User: The target is 2-(3-amino-3-carboxypropyl)histidine synthase from Euryarchaeota.

Target sequence: MLLIPVSDIIRRLSERGAKRVALQFPAGLARQAPGVAAALRDAGFEVIVSGDPCYGACDLALDTLTYADVLVHFGHAPVEDRSSVIYEPVRIDFDVGVLSRALPMLESRRVGLVTTVQHVHLVGAMAAYLGEHGIEAVVAPGDGRTPLPGQVLGCNFAAARATGADEILFVGTGVFHPTGIQLATRARVVALDPFTGEARIVDASRLVRRRAAVMAKAEDAASFGIIVSTKSGQQRMGLARRLAALSDRAFLVAMREVSPAGMLDLGFGAYVNTACPRLAYDDQIRFPVPVLTPPEFEILCGARAWEDYAIDEYLAP

Starting minibinder: MNSLLEEARELYQAVKAFLRSPSPGDPDSLRRFLRRFFDDDDDDDIELWLDILALFNFFDFFDDFN

Structure prediction before any mutation:
């Protein structure tokens, strides 16, 4: 059950003197938009709901601030400090006793503990549970984009690296986060889904082998488009310039929305993504040509050794 | 982790060599090539094999427009 704290949101909006409120939901929470909008309207606010896709905390619907005083961004923790944006990460509870399902798979007495923003409020309770069963939980903050202890994003695994642990327990849903943790840390990773109770040993080999095929297809492209996002919070221009300098076949390409039609129209044989890191991993099947990550392009250009293959991340400066 | 990266590197080099061969667009040749890297008794290998086939078929379709 999703627990949107509407009363608290109303209080925070009132404290700011807001009259016009924009709401932005990720796809997983979008069904709650009408209910939240109705509650805010009943409280006396004028409400605008952003209908554009939301890919993460760095994908703010700032265009709505033309018509609103404050943007409420749901489902993510802050990755930057803006006075006109309220972040509501939407916490989700579970019974930490479910960790009993992961205990048989843990091989170390000292384990890094990471989770997502929806569960990070339970990290203390999870660490205590592990301690009661003889396992020292190591919990670390990440960087300025993931400051909450134990918090990882699909595009930032700094908190996992900061544990320094050789074994890491990830508690959360989905396949990508634990795979990214393993690639970012080289640790043994156990993933526990706190709702199904399923625990598994993570193996990133399927992802890396799939990426190897994409890299092989891309290598002989006559030209490469280095994608630079024009969206606020997603722009990595310094990285993009460095990548473009690696090859005389590489060209900078500015895009607001990365689209299959736009890629086909431009005619580059392959692209390198410096927008949201998840785009190359999640959306390759939707794109008509190979889309590489920056580390993958660096390998193709001879600037990175294969042994140093890395998951693409959006880290704090 | 070293064996994971070694397997991925071997696949990368093998796919590159296949794409440079005389008949890289033949679907049966690609299927035979990929079977060399996958254990058909392993469900995870079968899924990866199907993912790679789908990816290459998708790329070949769009190559025909340009």

Expert: All structures and binding changes here come from computational predictions of the interface, not from measurements.

User: The first trial combines p.Glu7His and p.Arg9Ala in the binder's first helix. Glu7 grazes target Arg209, while Arg9 rests on target Trp306 and forms a salt bridge with Glu307. Is this a stronger or weaker candidate?

Expert: Weaker, the prediction suggests. No reliable pose emerges. Losing arginine's charge and reach may matter, but the two effects cannot be separated.

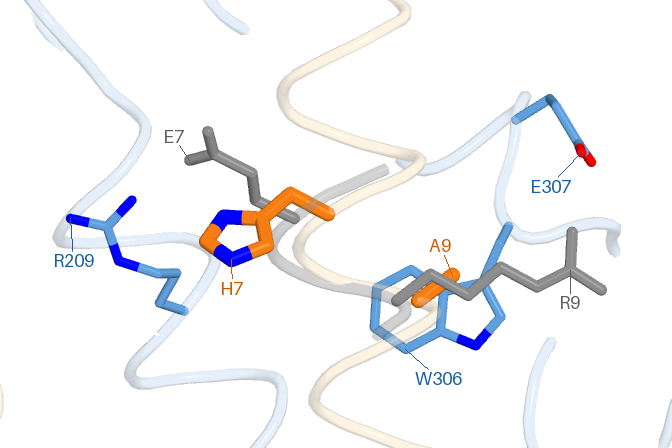
The mutations p.Glu7His and p.Arg9Ala near target Arg209, Trp306 and Glu307, with old side chains gray, new ones orange and target residues blue. The close-ups each come from a single predicted structure, whose polar contacts are dashed; a bond that most other predictions lack is treated as absent in the text.

User: Asp45, in the binder's third helix, pairs with target Arg209. Would you expect p.Asp45Glu to loosen the hold?

Expert: Yes, the predicted hold loosens, and the binder's placement becomes uncertain. Glutamate keeps the charge but adds a methylene, so the site may depend on the shorter reach.

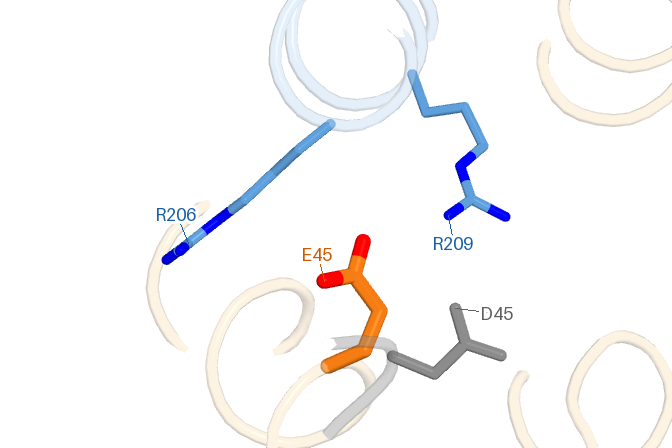
The p.Asp45Glu variant laid onto the earlier pose, beside target Arg206 and Arg209.

User: Binder Glu47 forms a salt bridge with target Arg206, and binder Ile52 touches target Ala213. Do p.Glu47Asn and p.Ile52Thr together improve on the best design so far?

Expert: No, predicted binding declines sharply, with no dependable pose. Removing a charge and making a nonpolar contact smaller and more polar could each contribute.

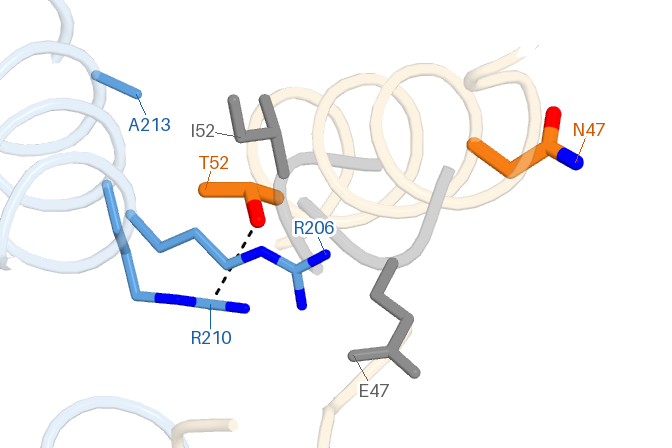
The mutations p.Glu47Asn and p.Ile52Thr with target Arg206, Arg210 and Ala213.

User: Binder Phe56 lies against target Ala213 and Lys217. Would p.Phe56His be a gain or a loss?

Expert: A predicted loss, so the starting design stays. The new contacts are uncertain, but a smaller, more polar ring probably covers alanine and lysine's hydrocarbon stem less well.

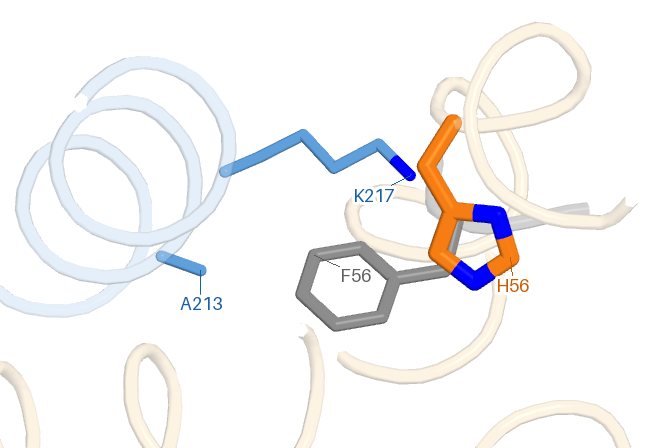
The p.Phe56His variant laid onto the earlier pose, beside target Ala213 and Lys217.

User: Val15, in the binder's first helix, touches target Ala216. Is binding better with p.Val15Leu?

Expert: Yes, it is predicted to be better, and this becomes the best design so far. Leu15 reaches both Ala213 and Ala216 on the target helix, whose small side chains likely leave room for a longer nonpolar partner. Elsewhere, binder Leu19 gains contact with target Ala216, although salt bridges to target Arg206 drop out.

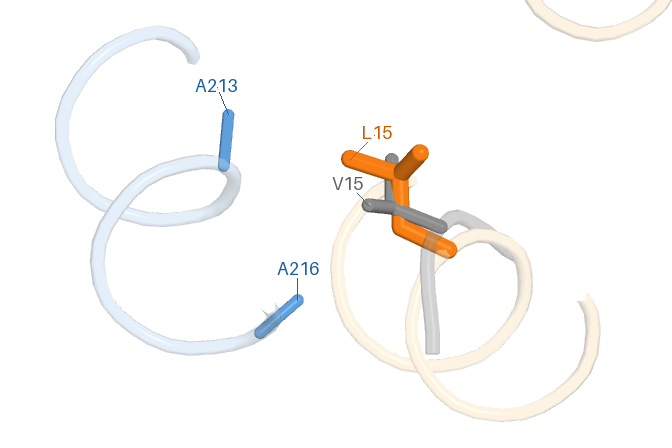
The mutation p.Val15Leu facing target Ala213 and Ala216.

User: The next trial combines p.Leu5Arg, p.Ser29Ala and p.Phe56Tyr. Leu5 touches target Val208, Glu307 and Tyr309, Ser29 in the second helix has no lasting target contact, and Phe56 meets target Ala213 and Lys217. Summarise the binding consequence.

Expert: Enhanced binding is predicted, and all three carry forward. Arg5 hydrogen-bonds to the backbones of target Leu183 and Tyr309, despite lying against the like-charged Arg186. Tyr56 keeps the ring's contacts and adds a hydrogen bond to target Ala213's backbone, while Ala29 stays off the interface. The new hydrogen bonds plausibly help, but no single mutation can take the credit.

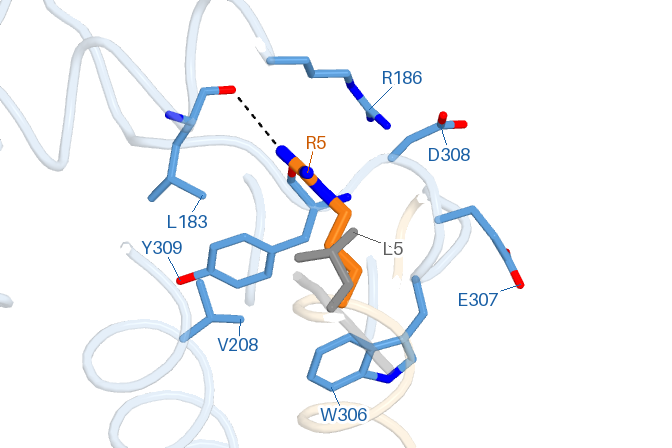
The mutation p.Leu5Arg among target residues including Leu183, Arg186, Glu307 and Tyr309.

User: Binder Lys16 touches target Ala216 and pairs with Glu219. Binder Phe59 nestles among target Lys217, Gln284, Pro288, Val289 and Pro290. Do p.Lys16Phe and p.Phe59Tyr make a stronger or weaker candidate?

Expert: Much weaker, by prediction, and without a trustworthy pose. Phenylalanine cannot replace the salt bridge, and tyrosine's hydroxyl may fit poorly in a largely nonpolar pocket. Either could be responsible.

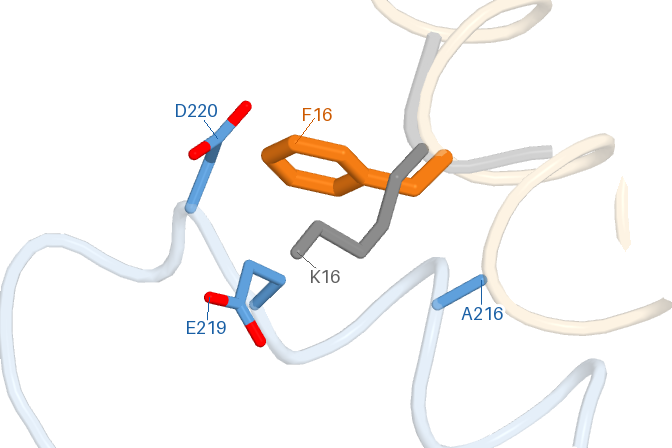
The mutation p.Lys16Phe near target Ala216, Glu219 and Asp220.

User: Now take p.Leu4Met, p.Tyr12Phe and p.Ala54Ile. Leu4 touches target Ser205 and Val208. Tyr12 sits among target Ala212, Met215, Ala216, Leu300 and Trp306 and hydrogen-bonds to Glu219. Ala54 has no regular target partner. Would you expect a looser hold?

Expert: Yes, the modelled hold is far looser. The binder cannot be placed with confidence, so no contacts show which mutation is responsible.

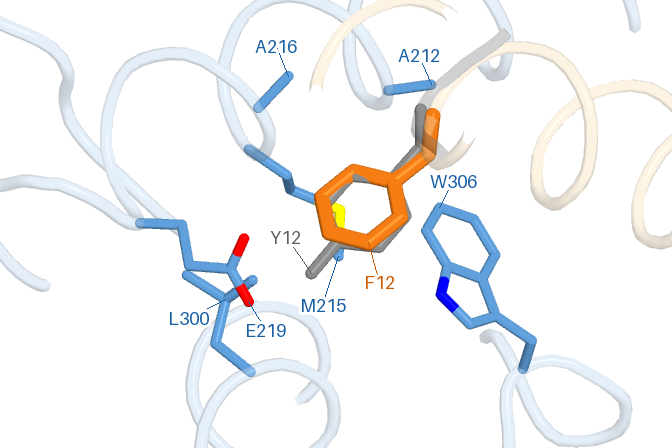
The mutation p.Tyr12Phe among target residues including Met215, Glu219, Leu300 and Trp306.

User: Binder Tyr12 and Lys16 both touch target Ala216 and bond to Glu219. Compared with the best design so far, does p.Tyr12Phe with p.Lys16Arg improve binding?

Expert: Yes, predicted binding improves, and both are kept. Phe12 loses the hydrogen bond but stays against target Met215, Ala216, Leu300 and Trp306, while Arg16 forms a salt bridge with target Glu219. The ring seems sufficient for this nonpolar patch, with arginine satisfying the acid. That shifts suspicion for the previous trial toward its other mutations.

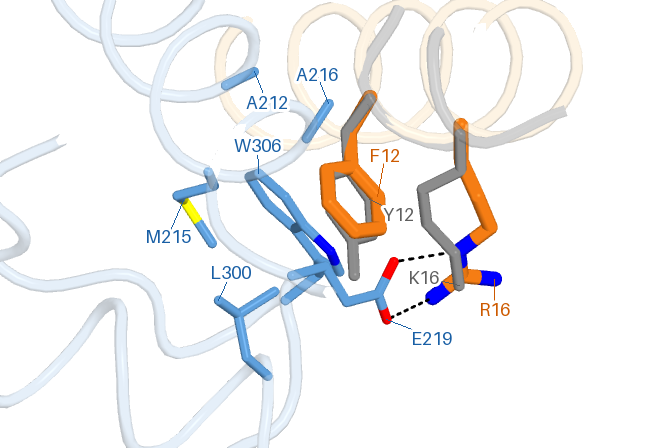
The mutations p.Tyr12Phe and p.Lys16Arg with target Met215, Ala216, Glu219, Leu300 and Trp306.

User: Binder Leu48 lies along target Arg209 and Arg210, whereas binder Ser3 and Asp44 lack persistent target contacts. Would p.Ser3Thr, p.Asp44Ala and p.Leu48Thr be a gain or a loss?

Expert: A large predicted loss, with no well-defined pose. Threonine may be too short to cover the arginines' stems, though the other mutations could also contribute.

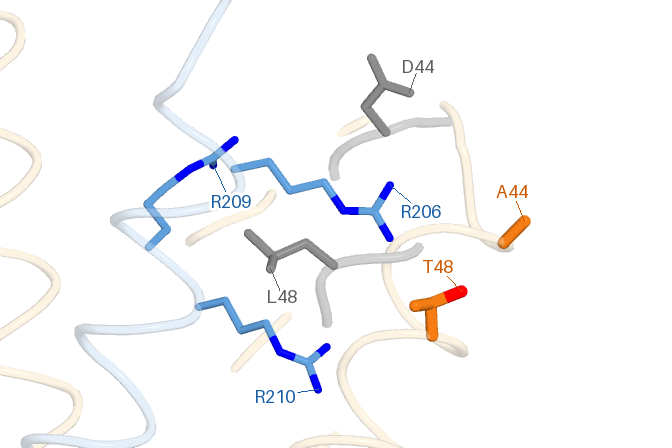
The mutations p.Leu48Thr and p.Asp44Ala laid onto the earlier pose, near target Arg206, Arg209 and Arg210.

User: Ala54, in the binder's third helix, makes no consistent target contact. Is binding better with p.Ala54Ile alone?

Expert: No, it is predicted to be much worse. Ile54 reaches target Ile285, but binder Ala8 loses target Arg209 and Trp306, and binder Asp45 loses its salt bridge. The extra bulk may shift the binder, trading established contacts for a new one.

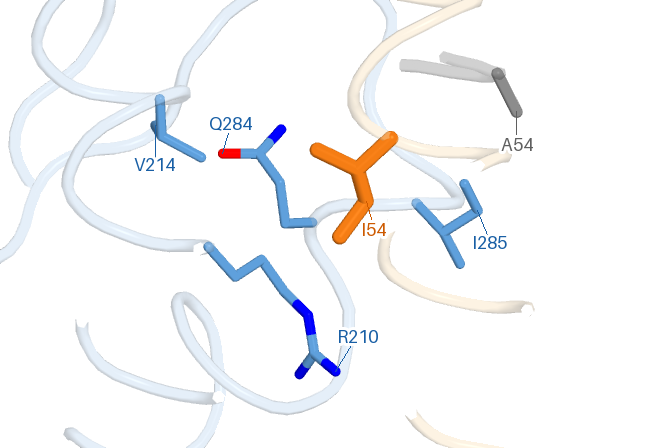
The mutation p.Ala54Ile near target Arg210, Val214, Gln284 and Ile285, with the old binder laid onto the new pose.

User: Binder Leu11 touches target Arg209, while binder Arg16 and Glu47 pair with target Glu219 and Arg206, respectively. Summarise the consequence of p.Leu11Val, p.Arg16Gln and p.Glu47Ile.

Expert: Greatly reduced binding is predicted. Val11 keeps target Arg209 and adds Ala212, Gln16 hydrogen-bonds to target Ala216's backbone, and Ile47 finds no stable partner. Losing both salt bridges is a likely cause, although neither loss is isolated.

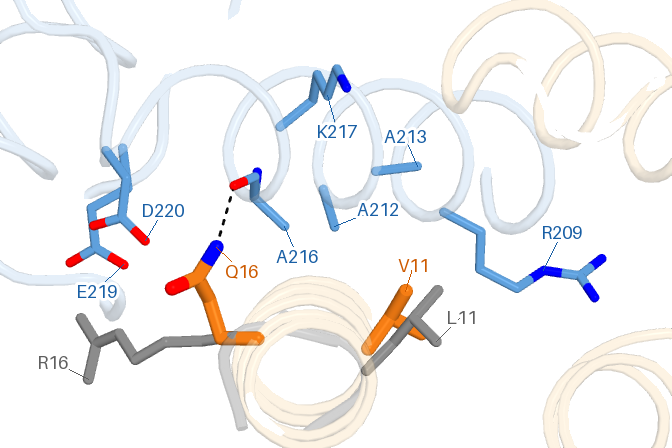
The mutations p.Arg16Gln and p.Leu11Val near target Arg209, Ala212, Ala216 and Glu219.

User: Binder Leu4 rests on target Ser205 and Val208, and binder Asn57 has no lasting target contact. Do p.Leu4Met and p.Asn57Gly give a stronger or weaker candidate?

Expert: Far weaker, according to the prediction. Met4 keeps those contacts and adds target Leu183 and Ala204, while Gly57 remains unengaged, so contacts do not explain the result. Glycine might destabilise the third helix, but methionine cannot be cleared.

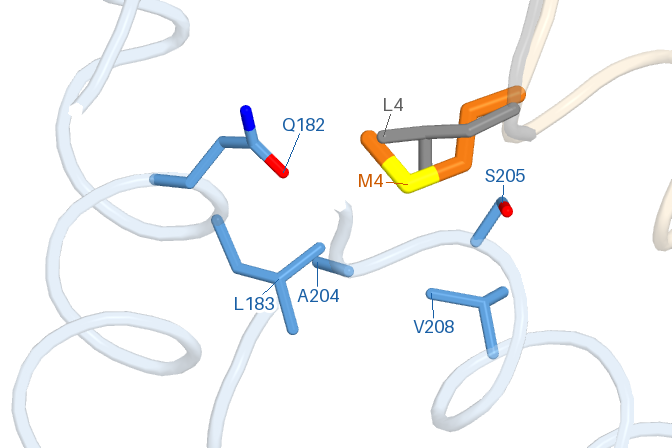
The mutation p.Leu4Met beside target Gln182, Leu183, Ala204, Ser205 and Val208.

User: Binder Leu48 still leans on target Arg209 and Arg210. Would you expect p.Leu48Thr alone to loosen the hold?

Expert: Yes, the predicted hold loosens greatly. Thr48 touches and hydrogen-bonds to target Arg209 but no longer reaches Arg210, and binder Ala8 loses contact with target Arg209. A hydrogen bond apparently cannot replace leucine's broader nonpolar surface.

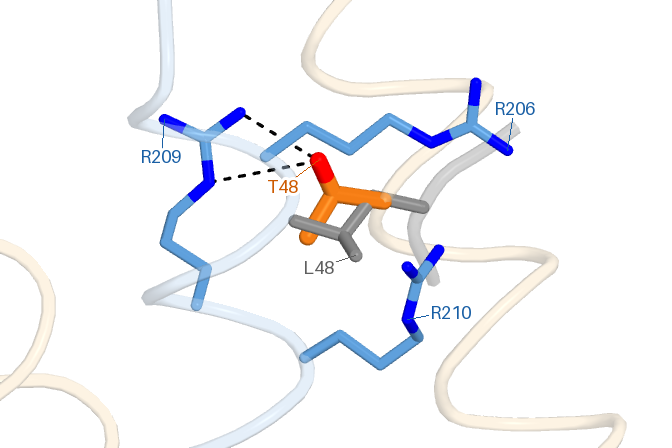
The mutation p.Leu48Thr beside target Arg206, Arg209 and Arg210.

User: Which design is best overall?

Expert: The one carrying p.Leu5Arg, p.Tyr12Phe, p.Val15Leu, p.Lys16Arg, p.Ser29Ala and p.Phe56Tyr. It is predicted to bind far better than the starting design, with a confidently modelled interface.

Final sequence: MNSLREEARELFQALRAFLRSPSPGDPDALRRFLRRFFDDDDDDDIELWLDILALYNFFDFFDDFN

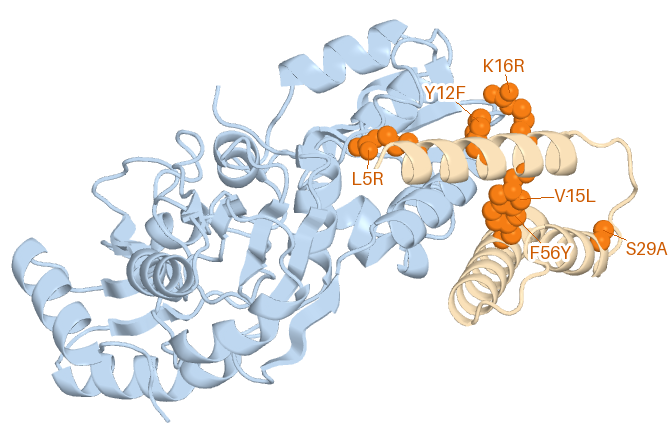
The final complex, with the target pale blue, the binder pale orange and side chains that differ from the start as orange spheres.

User: What does this target want from a binder?

Expert: The predictions favor nonpolar packing from the binder's first and third helices, bordered by complementary charges. Single mutations support leucine at binder position 15 over target Ala213 and Ala216, leucine at 48 along target Arg209 and Arg210, and aspartate at 45 opposite target Arg209.

Combined mutations suggest, less certainly, Phe12 against target Met215, Leu300 and Trp306, Phe59 beside target Pro288, and Arg5 and Tyr56 hydrogen-bonding to the target backbone. They also favor a positive residue at binder position 16 for target Glu219 and an acid at 47 for target Arg206.

On the binder, the predictions disfavor glutamate at 45, threonine at 48, bulky isoleucine at 54 and histidine at 56, and they cast doubt on methionine at 4 and glycine at 57. An added contact is not enough by itself to improve predicted binding.